Redesigning a minibinder for a GGDEF domain protein

The target was a GGDEF domain-containing protein from Waltera sp., possibly just one domain of it. Its binding site combined a largely hydrophobic patch of strands and helix with a rim of loops rich in acidic residues. All structures and effects described here came from computation, not from experiment.

Target sequence: MKNEKDFEGYVIVTFDLNNLKQCNDQYGHRAGDEYIINAAHIIEDNFERYGKCYRIGGDEFCCIIPKGRYFKIERVMHKIDQDVEILNHKNIIPVPVGIAYGYAVFTADDTDPEKVRERADEDMYRNKKAMKQS

Starting minibinder, 78 residues: GMSPKERTSLKFSLIVLYEYFRHAMANKELSKEEKAARAKRIRAIAQAVYNKVKDPKGKAKVKKFIDLIDREIEKLEQ

Co-folded model of the target and the binder:
Amino acid sequence: MKNEKDFEGYVIVTFDLNNLKQCNDQYGHRAGDEYIINAAHIIEDNFERYGKCYRIGGDEFCCIIPKGRYFKIERVMHKIDQDVEILNHKNIIPVPVGIAYGYAVFTADDTDPEKVRERADEDMYRNKKAMKQS
Amino acid sequence: GMSPKERTSLKFSLIVLYEYFRHAMANKELSKEEKAARAKRIRAIAQAVYNKVKDPKGKAKVKKFIDLIDREIEKLEQ
């Protein structure tokens, strides 16, 4: 007990919705809302067995995965990519849909959840940059 | 009022603390003493968040969570 930190092993995943600003700017907020709703369903459907997903801002989402859950982020994101491809083929959203992610794991020394979210966001930003360059 | 960035930060912090609290309280492998100890640590973090938040509505949200934790600690120590 005294050597174990309460949050250690929890995983925070953060998400960014590619082209959402473009969608809002070119096609209006009703189109942007449609994008957000569909992205939220895709994220929630693929993460619900591992943890809980939340909308924490207008276009900001996160998922919290408790310690001890069997979980491979790349496998879940592969399934999300498949669902995004299906959504794109339906032509419901007038811009290319893409969901970038980053994650961070709570360490033994983490006592501030916001610091962990910041690490996950930095990871997400790096991943988003890599996507644009490829 | 709080800025949008401050609202997102507070909401995220409360969600993480709540999820940890909920899972710890539901963990059947923990004794009542272990659950109480974890709840008290989560409470300490929530208190620090409460002390930092200046907006009255934000403080009220954190206070509701602290009250929930206190109620559970009371049950565990009966």

The binder's first helix lay across the site, with F12 and V16 on the hydrophobic patch, while its second helix reached the loop holding target D6 and F7. Each step swapped binder residues in the reference, the best design up to that point.

Step 1. R38->K replaced a second-helix arginine that only grazed target E4 and D6. The swap was predicted to be neutral, so the reference stayed. Lysine formed a salt bridge with target D6, but binder V16 and H23 lost hydrophobic contacts, perhaps offsetting it.

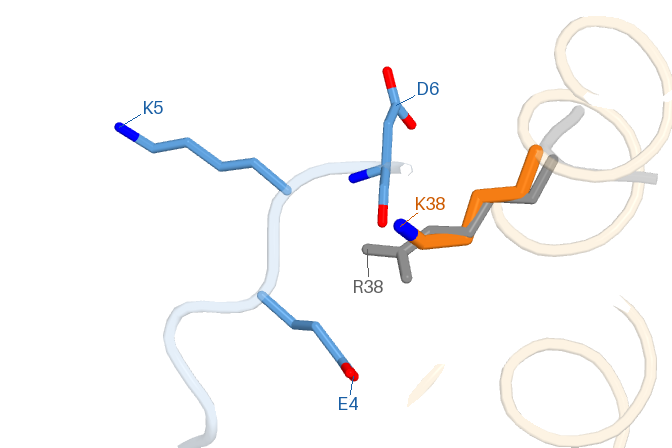
R38->K near target E4, K5 and D6, with the old side chain gray, the new one orange and target residues blue. Dashes in these pictures mark polar contacts in a single prediction; the text follows the consensus of the predictions, so the two can differ.

Step 2. R41->Q and A48->V changed the second helix, where R41 had a salt bridge to target D6 and A48 made no lasting contact. The pair was predicted to be beneficial and became the reference. Q41 gave up the bridge, V48 brushed target T111, and binder S13 settled against target P113. A closer fit there may have helped, though neither swap was tested alone.

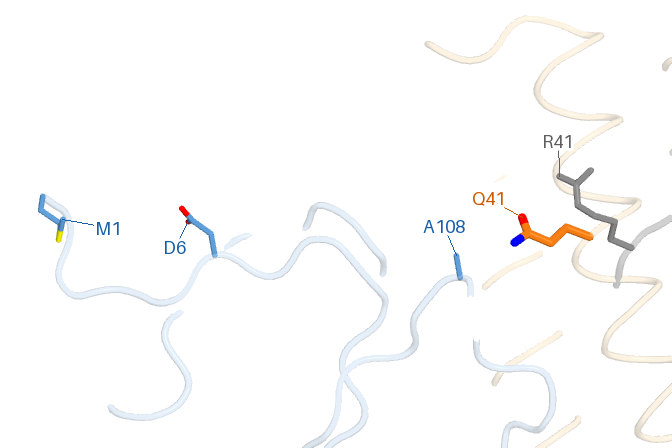
R41->Q with target M1, D6 and A108.

Step 3. T8->R, Y20->R and Q41->F came together. T8 had touched target I56 and hydrogen-bonded to its backbone, Y20 had rested on target Y10, and Q41 had no regular partner. The prediction was weaker binding, and the set was dropped. The binder could not be placed reliably, so contacts offered no explanation.

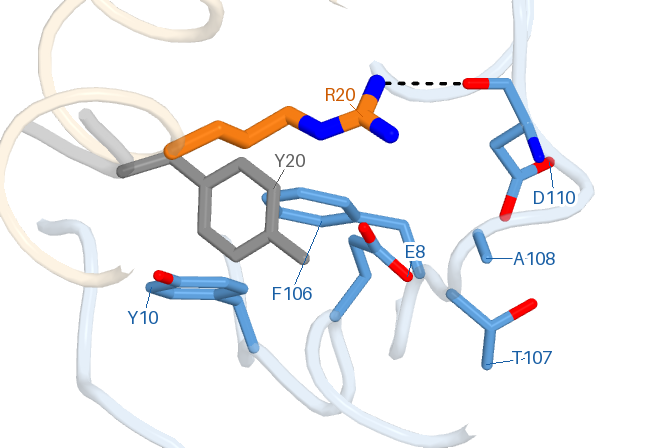
Y20->R with target residues including Y10, F106 and D110.

Step 4. T8->R was paired with I15->A, which shortened a first-helix side chain lying on target Y54. This was predicted to be deleterious. R8 made a salt bridge with target E60 but lost threonine's hold on I56, while A15 still touched Y54. Either that lost hold or alanine's smaller surface could have been responsible.

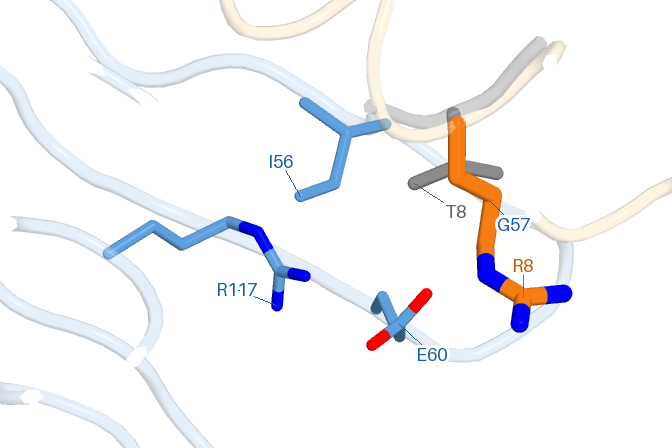
T8->R with target I56, G57, E60 and R117.

Step 5. Y20->F removed the hydroxyl from the first-helix ring resting on target Y10. Predicted binding strengthened greatly, and this design became the reference. F20 nestled among target F7, Y10 and F106, while binder V49 and K52 gained contacts with target P113 and D112. The aromatic cluster probably preferred a ring with no polar group to bury.

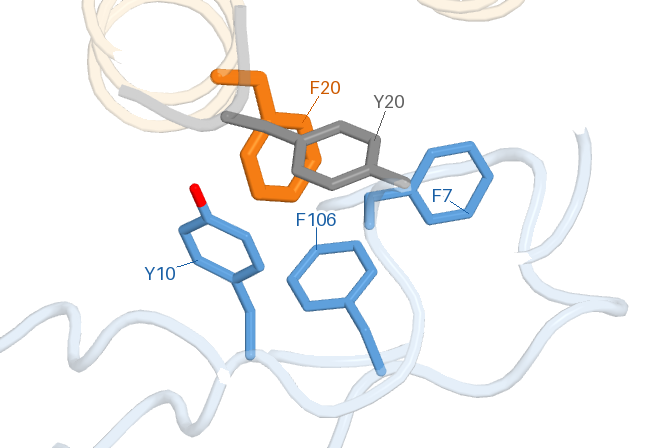
Y20->F with target F7, Y10 and F106.

Step 6. T8->R and S9->A replaced neighbors that hydrogen-bonded to the target's I56 backbone and E114, respectively. Together they were predicted to weaken binding. R8 touched I56 and paired with target E60, and A9 stayed against E114, but both original hydrogen bonds vanished. An exposed salt bridge was apparently poor compensation.

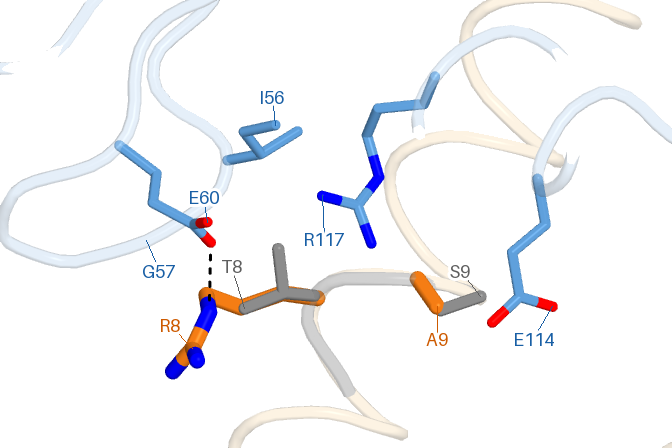
T8->R and S9->A with target I56, G57, E60, E114 and R117.

Step 7. S9->Y and K52->E altered the serine bonded to target E114 and the second-helix lysine salt-bridged to target D112. The predicted effect was strongly deleterious. Y9 touched E114 without a hydrogen bond, E52 lost contact, and binder S13 and V49 left target P113. Placing a negative charge near D112 was a plausible cause, as was tyrosine's bulk.

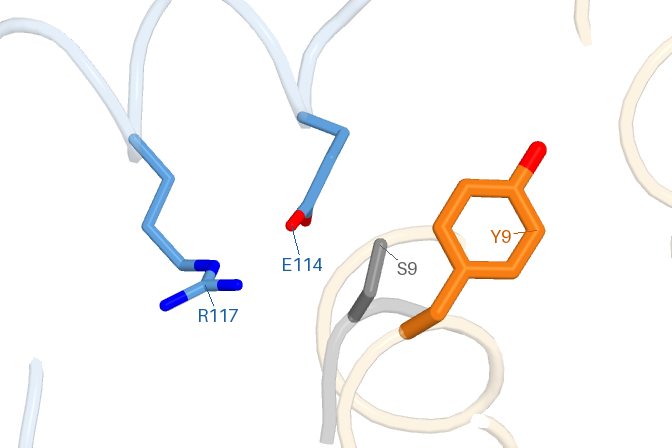
S9->Y with target E114 and R117.

Step 8. F12->W enlarged the ring seated among target I12, I56, C62, P113 and R117, while V49->A trimmed a side chain on target P113. Binding was predicted to weaken sharply. W12 kept most of its neighbors, but both swapped positions lost P113, as did binder S13. The larger ring may have shifted the helix, or alanine may have left a gap.

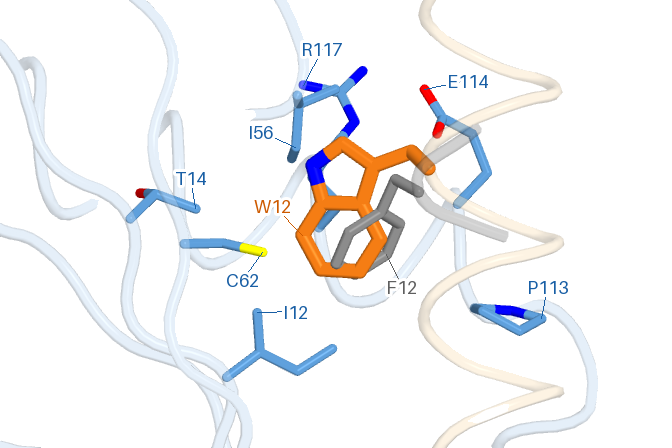
F12->W with target residues including I12, I56, C62, P113 and R117.

Step 9. H23->I and Q41->T replaced residues that, in the current reference, hydrogen-bonded to target Y10 and the backbone of target N3. The pair was predicted to be deleterious. I23 lay against target Y10 and P66, and T41 only skimmed target F7. Both hydrogen bonds were gone, suggesting that polar partners suited this edge.

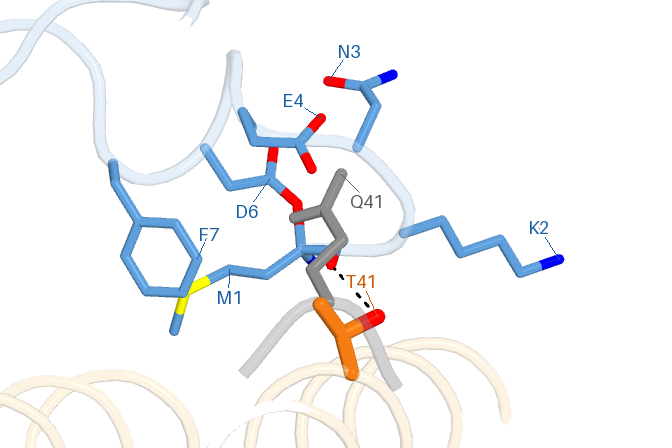
Q41->T with target residues including N3, D6 and F7.

Step 10. S13->K and V48->H put larger side chains at positions touching target P113 and T111, respectively. Much weaker binding was predicted. K13 moved over to target E114, H48 found no partner, and binder I45 lost P113. There may have been too little room for these residues.

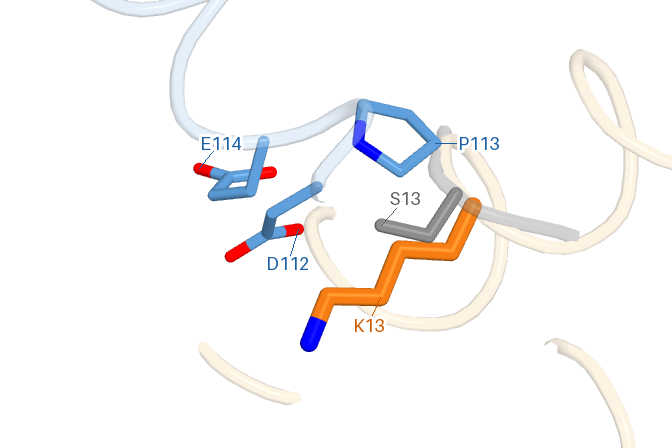
S13->K with target D112, P113 and E114.

Step 11. T8->R, K11->I and I15->L changed the stretch facing target Y54 through I56. T8 and K11 had hydrogen-bonded to the backbone there, and I15 had covered Y54. This combination was predicted to be strongly deleterious. R8 again reached target E60, I11 touched I56 and L15 stayed on Y54. However, both backbone bonds disappeared and binder F12 lost I56, so the helix had probably lost its anchoring.

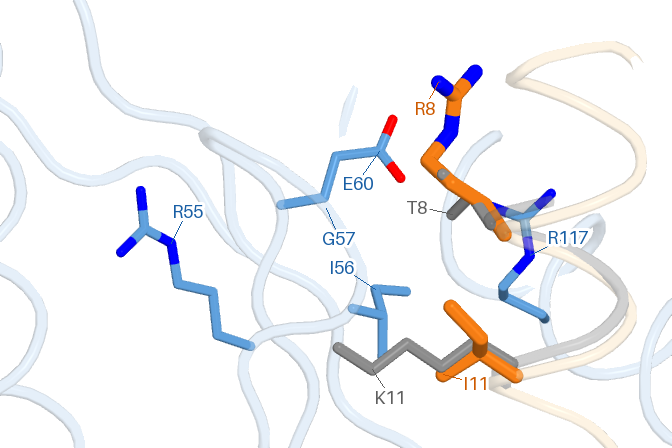
T8->R and K11->I with target R55, I56, G57, E60 and R117.

Step 12. V16->I added one carbon to a side chain against target F106 and P113. It was predicted to weaken binding. I16 kept those neighbors and also reached target I12 and I64, so the contacts did not explain the result. Crowding was one possibility.

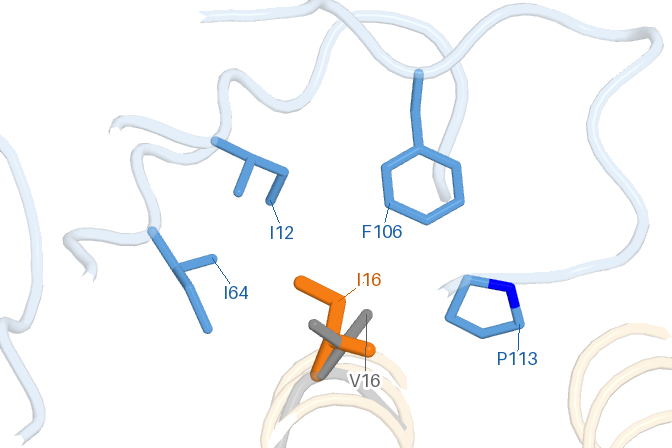
V16->I with target I12, I64, F106 and P113.

Step 13. R38->K and K52->Q changed residues then salt-bridged to target D6 and D112, respectively. The pair was predicted to be highly deleterious. K38 preserved its bridge, whereas Q52 lost contact and binder S13 and I45 left target P113. Since R38->K had been neutral in an earlier reference, removing the charge at binder position 52 was the likelier cause.

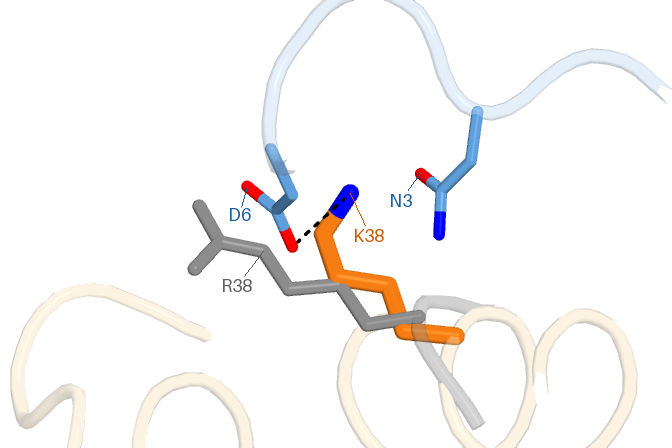
R38->K with target N3 and D6.

Step 14. S9->A, I15->L and V49->I were conservative swaps at positions touching target E114, Y54 and P113, respectively. Predicted binding weakened. A9 lacked serine's hydrogen bond, L15 remained on Y54, and I49 lost P113 despite being larger. A poorer fit of the second helix may have contributed, since binder I45 and K52 also lost contacts.

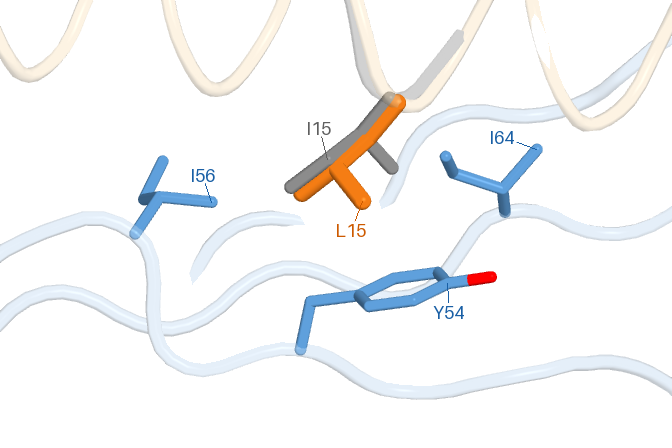
I15->L with target Y54, I56 and I64.

Step 15. F12->L replaced the ring in the hydrophobic patch, and S13->V replaced its neighbor on target P113. They were predicted to weaken binding substantially. L12 retained target I56, C62 and R117 but missed I12 and P113, while V13 touched target P113 and E114. Leucine may have underfilled the site, though valine's extra bulk could also have mattered.

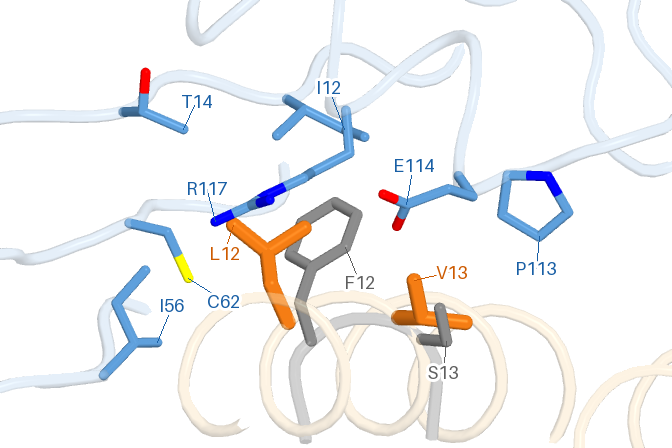
F12->L and S13->V with target residues including I12, I56, C62, P113 and E114.

Step 16. H23->D, R38->S and N51->D came together. H23 had hydrogen-bonded to target Y10, R38 had bridged to target D6 while sitting near target K67, and N51 had no lasting contact. The set was predicted to be beneficial and was kept. D23 preserved the Y10 bond, S38 hydrogen-bonded to D6, and D51 stayed clear of the target. Relieving repulsion from K67 may have helped, but no swap was isolated.

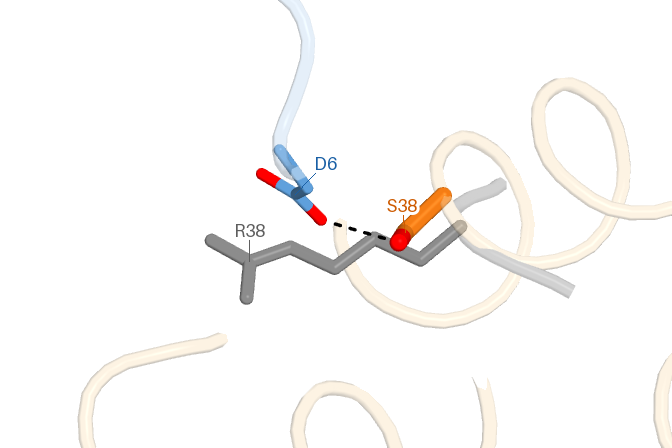
R38->S with target D6.

That design was the best overall, with predicted binding far stronger than at the start and a confidently modelled interface. It carried Y20->F, H23->D, R38->S, R41->Q, A48->V and N51->D.

Final sequence: GMSPKERTSLKFSLIVLYEFFRDAMANKELSKEEKAASAKQIRAIAQVVYDKVKDPKGKAKVKKFIDLIDREIEKLEQ

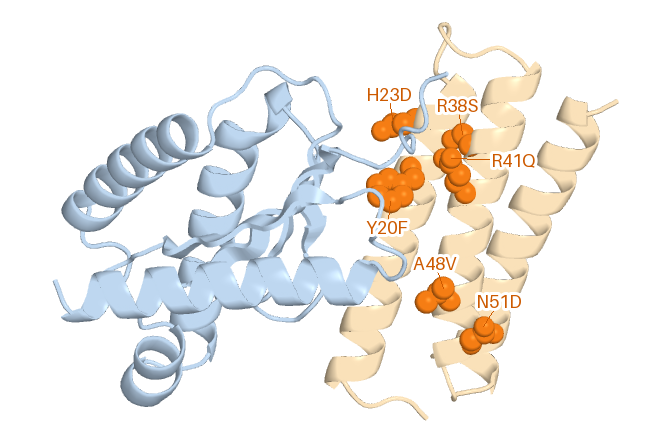
The final complex, with the target pale blue, the binder pale orange and side chains changed from the start as orange spheres.

The predictions favored a closely fitted hydrophobic core on the binder: phenylalanine at 20 among target F7, Y10 and F106, phenylalanine at 12 between target I56 and P113, valine at 16, and isoleucine at 15 on target Y54. Compact S13, V48 and V49 suited the target's T111 to P113 stretch. Only the preferences at 16 and 20 rested on single swaps; the others came from combinations.

Around that core, the predictions favored specific polar partners: binder T8 and K11 for the target's I56 and R55 backbone, S9 for target E114, a hydrogen-bonding residue at 23 for target Y10, and a positive charge at 52 for target D112. Salt bridges to target D6 appeared dispensable. They argued against tyrosine at 20, arginine at 8, uncharged or acidic residues at 52, and extra bulk around target P113, even where it added contacts.